# Substitutions in a minibinder against a Sulfobacillus DUF86 protein

The target is a DUF86 domain-containing protein from Sulfobacillus, and the sequence shown may be one domain of it. Its binding site spans helices and adjoining loops, which face the first helix of an 88-residue minibinder.

Target sequence: MMARPRAYLEQILQSLDRIASYAADGSRAFFESPLLQDGIVHNLELIGASVKELPADLLAGYPDIPWSSIARMRDRLAHHYLGLDLELVWEVVGHDLPPLKDAVVAMLRTMGQVPE

Starting binder: SVAAELISKLSNIKFDLRQDLTQIVAKKKYKLRELAEAGGGSVPPEDLRKLMEELMREAAEAIKKAVEAAVEAFKEAEEKAEEEARRQ

Backbone model:
Amino acid sequence: MMARPRAYLEQILQSLDRIASYAADGSRAFFESPLLQDGIVHNLELIGASVKELPADLLAGYPDIPWSSIARMRDRLAHHYLGLDLELVWEVVGHDLPPLKDAVVAMLRTMGQVPE
Amino acid sequence: SVAAELISKLSNIKFDLRQDLTQIVAKKKYKLRELAEAGGGSVPPEDLRKLMEELMREAAEAIKKAVEAAVEAFKEAEEKAEEEARRQ
Repeated sequence: MMARPRAYLEQILQSLDRIASYAADGSRAFFESPLLQDGIVHNLELIGASVKELPADLLAGYPDIPWSSIARMRDRLAHHYLGLDLELVWEVVGHDLPPLKDAVVAMLRTMGQVPE
Repeated sequence: SVAAELISKLSNIKFDLRQDLTQIVAKKKYKLRELAEAGGGSVPPEDLRKLMEELMREAAEAIKKAVEAAVEAFKEAEEKAEEEARRQ
């Protein structure tokens, strides 16, 4: 039972690490590379999907993270003007993902300290 | 808790407003670049005025939406807090 939330948290952490890697060369590289763009967007969508699977009482412990907005990110990224969606993506990467990673790491540490 | 629920709603409202404003500004920057290219590097004053008016209108609507959501979240929190106090 505890394995399901842990698995989703680990998937989120993996996606966050991939995004950090793809974003490492800065905004100019991101806006000029369809490959970096696609990699980051794909992993943001995976994060949103995984957040939807997390139990609400777990998320309630970290209310400063905008969990429902992150979970809806796939819907927000659909059907926008080319290039305008990328500004939204880059904004999220820079402002929202670092606090999200801190929360996910903290959740995993708490779960790892509970004996089976 | 009532406080944790309210904080969570405010966190989502802040995210949504920030994203709406980001999109609004990005659209105006894009349109400004198109106008400048069409005018050989300059933009007529009338076109600048129209862009400003559009920006003001769209930003005001986004802010109004966020304020209305925040007011509703606080009303819900107040009602829950009053209900909890009655149970004591």

All structures and binding outcomes here are computed, not measured. Each candidate is made from, and compared with, the parent: the best design so far. Substitutions always refer to the binder.

1. The candidate carries N12D, Q19L and K31Q. Binder Asn12 hydrogen-bonds along target Trp67 to Ser69, Gln19 touches target Arg76 and Leu88 and hydrogen-bonds to Glu91, and Lys31 has no steady contact. Under these substitutions, predicted affinity moves sharply upward, and the candidate becomes the parent. Asp12 keeps some of the hydrogen bonds, while Leu19 gives up its predecessor's and adds target Val92. Leucine plausibly suits this nonpolar patch better, although the three changes share the credit.

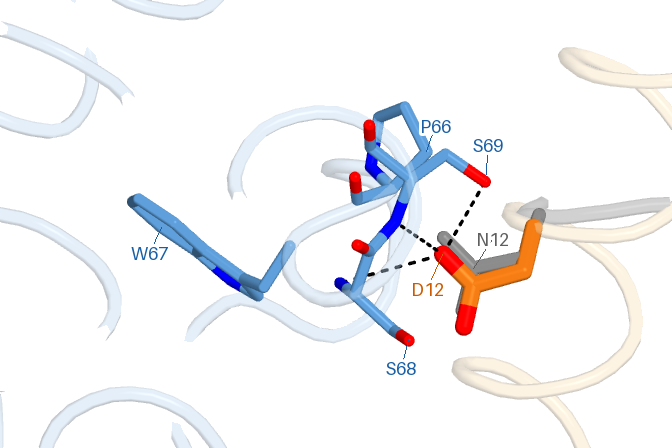
N12D beside target Pro66, Trp67, Ser68 and Ser69, with the old side chain gray, the new one orange and target residues blue. Each close-up shows one of several predicted models, with close polar atoms joined by dashes; only those that persist from model to model count as bonds in the text.

2. Next come L19Q, Q31E and K65S. Of the old residues, only Leu19 steadily meets the target, at Arg76, Leu88 and Val92. The mutant is classified as strongly affinity-reducing in the prediction, and the parent stays. Gln19 loses Val92, and new salt bridges elsewhere do not compensate. Returning a polar group to the nonpolar patch is the likeliest cause.

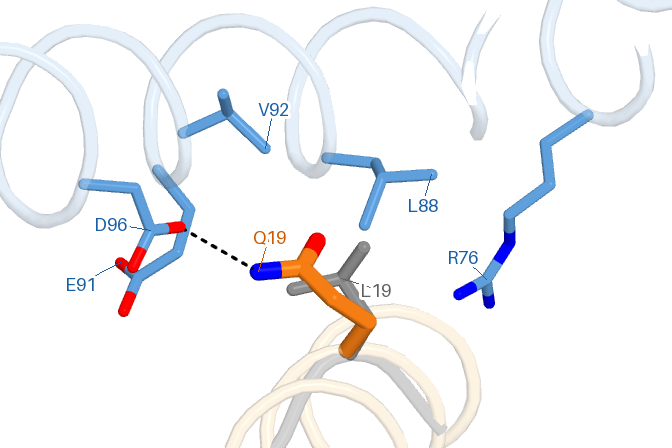
L19Q among target Arg76, Leu88, Glu91 and Val92.

3. This candidate combines A4V, I7F and L19R. Ala4 grazes target Ala60 and Pro63, Ile7 rests on Pro63, and Leu19 occupies its patch. Should these be adopted, the target is expected to be held far more weakly, so they are dropped. The model finds no reliable binding arrangement. Arginine at 19 would put a positive charge beside target Arg76, a possible cause.

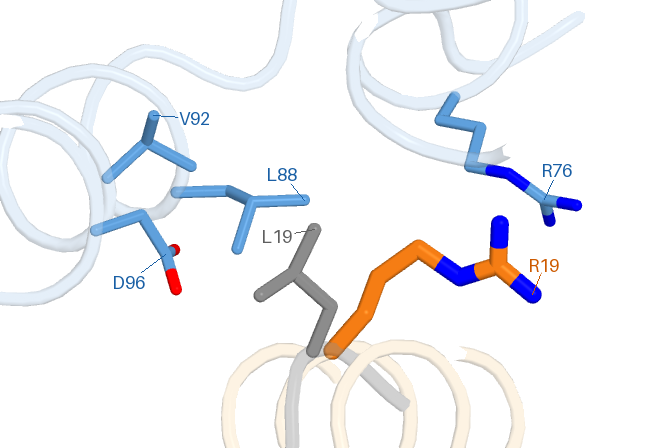
L19R near target Arg76, Leu88 and Val92.

4. The substitutions are I7R and Q23L. Ile7 lies against target Pro63, and Gln23 only brushes target Leu88. The pair renders the binder more potent in the prediction, and both enter the parent. Arg7 keeps Pro63 and forms a salt bridge with target Asp64, while Leu23 settles against target Tyr81 and Leu84. Charge pairing, nonpolar packing or both may account for the gain.

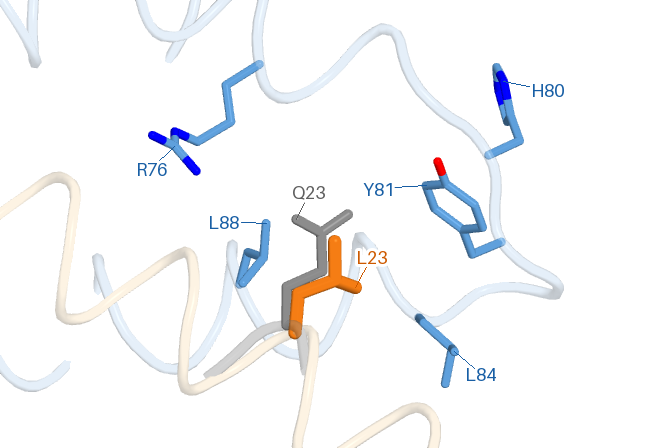
Q23L near target His80, Tyr81, Leu84 and Leu88.

5. L23F comes with K27R. Leu23 touches target Tyr81 and Leu84, and Lys27 touches Leu84. Under this pair, computed affinity hardly moves, and the parent is kept. Phe23 retains Leu84 but exchanges Tyr81 for Leu88, and Arg27 does what lysine did. The trade appears roughly even.

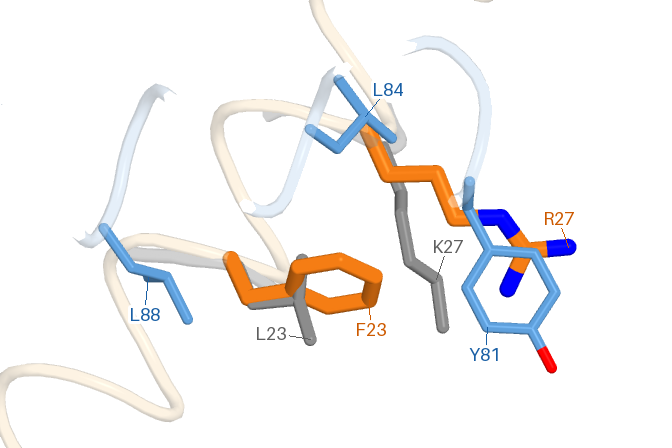
L23F and K27R beside target Tyr81, Leu84 and Leu88.

6. The candidate makes F15M, R18N and L19N. Phe15 lies across target Pro66, Ser69, Met73, Val92 and Asp96. Arg18 forms salt bridges with target Glu91 and Asp96 and a hydrogen bond with His95, and Leu19 meets Arg76, Glu91 and Val92. The predicted classification is strongly affinity-reducing, and the parent stands. No dependable complex emerges, probably because a ring, a charge and a nonpolar contact disappear together.

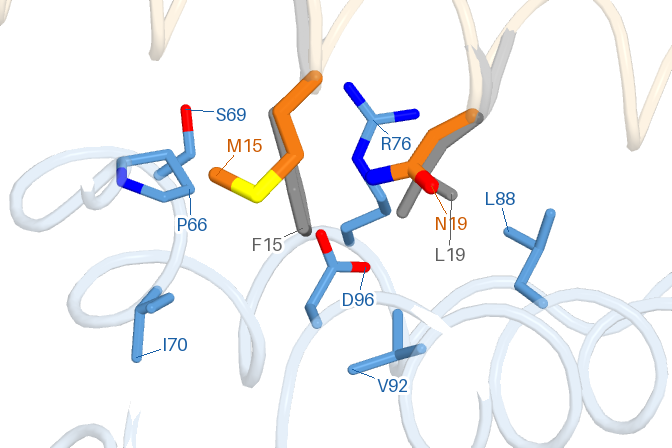
F15M and L19N, overlaid on the parent's pose, near target Pro66, Arg76, Leu88 and Val92.

7. Here the changes are S8R, F15W and A26V. Ser8 touches target Pro63, Phe15 sits between target Pro66 and Val92, and Ala26 touches target Glu87. With these adopted, the modelled hold on the target is far weaker, so none is kept. The binder's placement becomes uncertain. All three side chains grow, so crowding is plausible, but its source is unresolved.

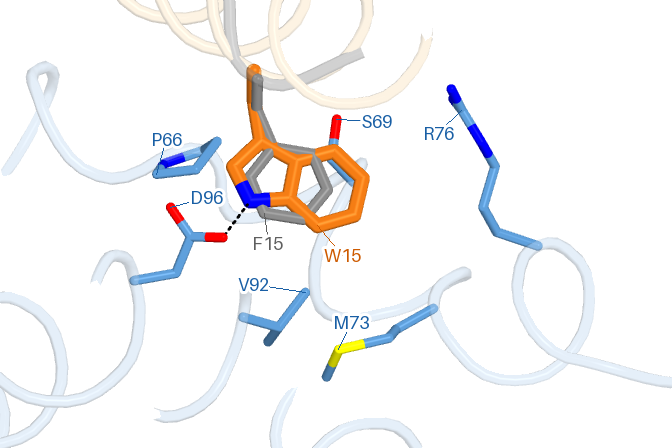
F15W among target Pro66, Ser69, Met73 and Val92.

8. D12P, T22V and L23F are made together. Asp12 touches target Pro66 and hydrogen-bonds to Ser68 and Ser69, Thr22 contacts target Leu88, and Leu23 contacts target Tyr81 and Leu84. They render the binder more potent by prediction, and this candidate becomes the parent. Pro12 keeps only Pro66, Val22 adds target Glu87 and Glu91, and Phe23 reaches Tyr81, Leu84 and Leu88 at once. Broader packing seems to outweigh the lost hydrogen bonds, though no single substitution can claim the gain.

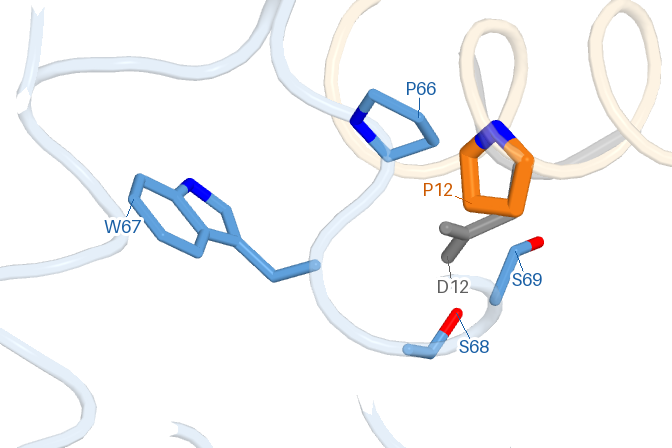
D12P beside target Pro66, Trp67, Ser68 and Ser69.

9. The candidate pairs R7I with A26V. Arg7 touches target Pro63 and bridges to Asp64, while Ala26 touches target Glu87. Under these changes, predicted affinity moves downward, and the parent remains. Ile7 touches both of arginine's partners but cannot pair charges. Val26 adds target Leu84, yet binder Val22 and Tyr30 each lose a contact. Either effect could explain the decline.

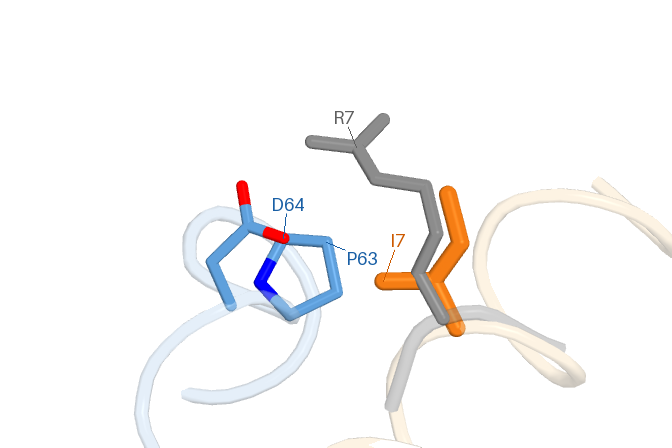
R7I beside target Pro63 and Asp64.

10. R7M accompanies V22T. Arg7 pairs with target Asp64, and Val22 lies against target Glu87, Leu88 and Glu91. This mutant is computed to be affinity-reducing and is set aside. Met7 keeps only target Pro63, and Thr22 only Leu88. Threonine resembles valine in shape, so its polarity may be the drawback, alongside the missing salt bridge.

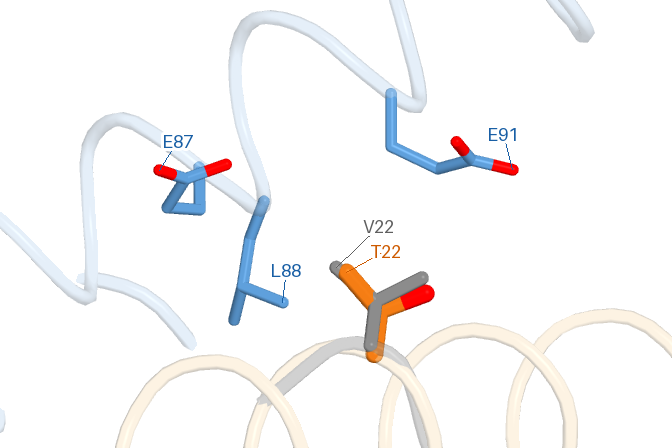
V22T beside target Glu87, Leu88 and Glu91.

11. The substitutions are P12L, R18Y and L19D. Pro12 rests on target Pro66, Arg18 engages target Glu91, His95 and Asp96, and Leu19 contacts target Arg76, Leu88, Glu91 and Val92. Should they be adopted, the target is predicted to be held much more weakly, so the parent is retained. No convincing binding mode is found. Tyrosine cannot replace arginine's salt bridges, and aspartate would probably be costly to bury.

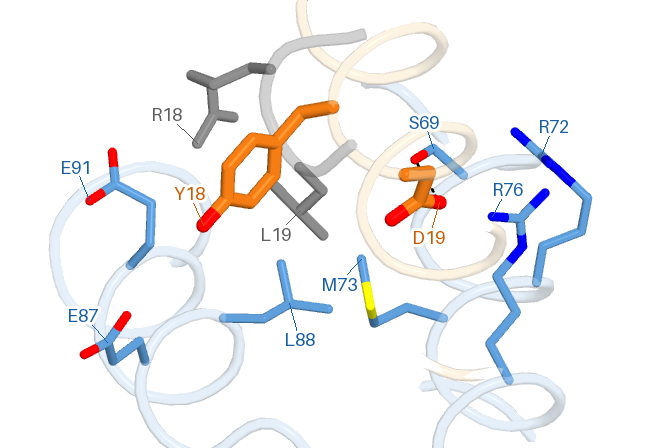
L19D and R18Y near target Arg76, Glu87, Leu88 and Glu91.

12. R7P is combined with L19D, replacing the arginine paired with target Asp64 and the leucine against target Leu88 and Val92. These render the binder far less potent in the model and are discarded. The complex cannot be placed reliably. Proline removes the salt bridge and may distort the helix, while aspartate brings charge to a nonpolar patch.

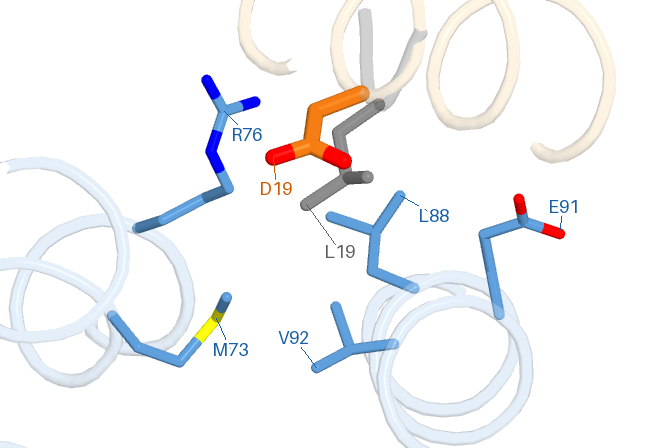
L19D, overlaid on the parent's pose, near target Arg76, Leu88, Glu91 and Val92.

13. The candidate carries A4Q and R7F. Ala4 skims target Pro63, and Arg7 contacts Pro63 and Asp64. Under this pair, expected affinity moves steeply downward, leaving the parent in place. Gln4 makes only glancing contacts, Phe7 keeps Pro63 without the salt bridge, and binder Asp16 loses its hydrogen bond to target Ser69. The lost charge pair probably contributes, but the contacts do not fully explain so large a drop.

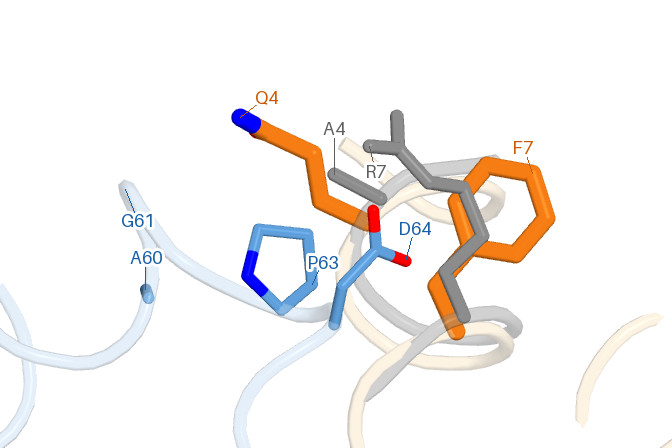
R7F and A4Q near target Ala60, Pro63 and Asp64.

14. P12Q comes with F23L. Pro12 touches target Pro66, and Phe23 covers target Tyr81, Leu84 and Leu88. The prediction classes the mutant as affinity-reducing, and the parent is unchanged. Gln12 still touches Pro66, but Leu23 loses Tyr81 and only grazes the two leucines. The larger ring seems to fill this space better in the present parent, although candidate 5 shows that it does not guarantee a gain.

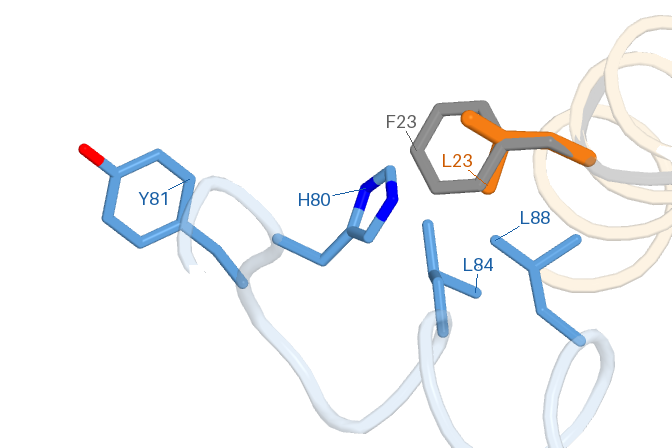
F23L near target Tyr81, Leu84 and Leu88.

15. The changes are L19M and Y30E. Leu19 meets target Arg76, Leu88, Glu91 and Val92, and Tyr30 leans on target Leu82. If both are adopted, the computed hold on the target is weaker, so neither goes forward. Met19 keeps leucine's partners, whereas Glu30 makes no lasting contact. Losing the tyrosine's packing is a likely cost, though methionine may also fit less well.

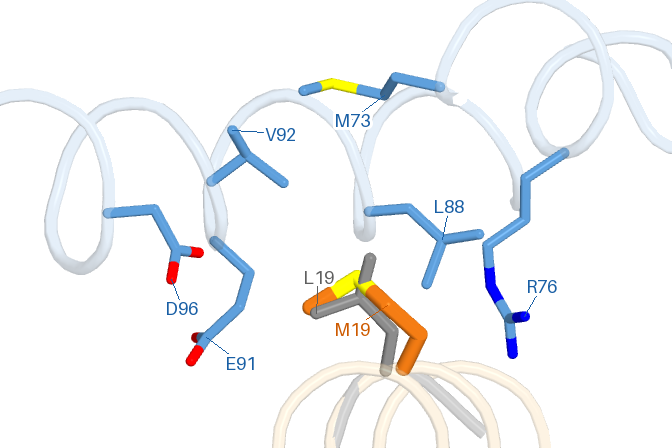
L19M among target Arg76, Leu88, Glu91 and Val92.

16. F15D, R18L and L19R are made together. Phe15 and Leu19 both touch target Val92, and Arg18 bridges to target Glu91 and Asp96. The set renders the binder far less potent by prediction, and the parent stays. No trustworthy arrangement is obtained. Charges replace two nonpolar side chains while a paired charge is removed, which probably mismatches the center of the site.

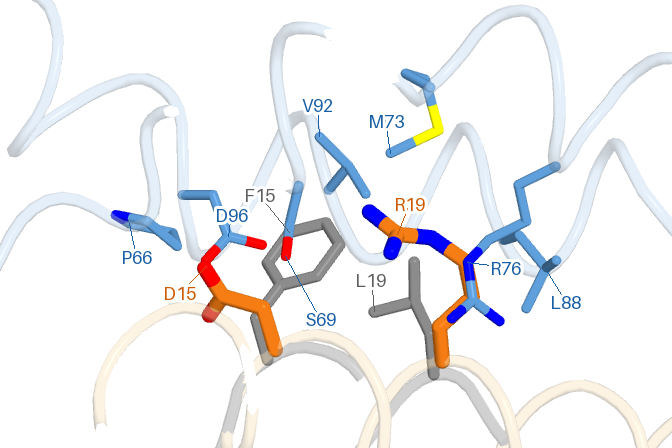
F15D and L19R, overlaid on the parent's pose, near target Pro66, Arg76, Val92 and Asp96.

The best design overall is candidate 8, which has a confidently modelled interface and is predicted to bind far better than the starting binder. It differs from the start by I7R, N12P, Q19L, T22V, Q23F and K31Q.

Final binder: SVAAELRSKLSPIKFDLRLDLVFIVAKKKYQLRELAEAGGGSVPPEDLRKLMEELMREAAEAIKKAVEAAVEAFKEAEEKAEEEARRQ

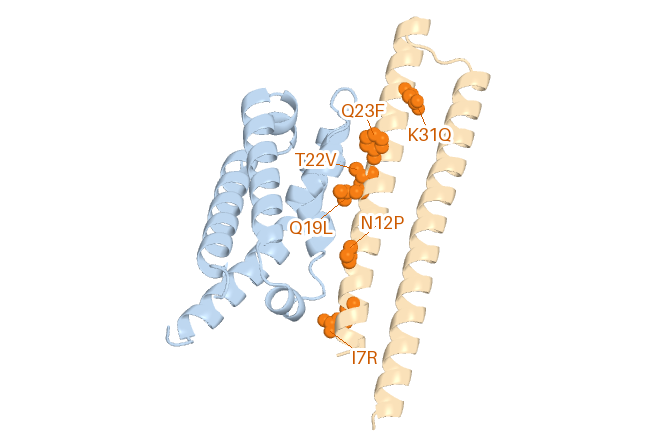
The final complex, with the target pale blue, the binder pale orange and side chains that differ from the start as orange spheres.

The predictions favor a nonpolar stripe along the binder's first helix. It comprises phenylalanine at 15 against target Pro66 and Val92, leucine at 19 against Leu88 and Val92, valine at 22 against Leu88, phenylalanine at 23 against Tyr81, Leu84 and Leu88, and tyrosine at 30 against Leu82. Proline is accommodated at 12, where side-chain hydrogen bonds appear dispensable.

Around that stripe, they favor complementary charges: arginine at 7 for target Asp64, and arginine at 18 for target Glu91 and Asp96. Binder Asp16 and Asp20 pair with target Arg76, although neither is varied here.

They disfavor polar or charged residues at 19 most consistently, along with candidates that replace Phe15 or Arg18, remove the charge at 7, or enlarge Ala26. Because every candidate changes several residues, these preferences are inferences from combinations.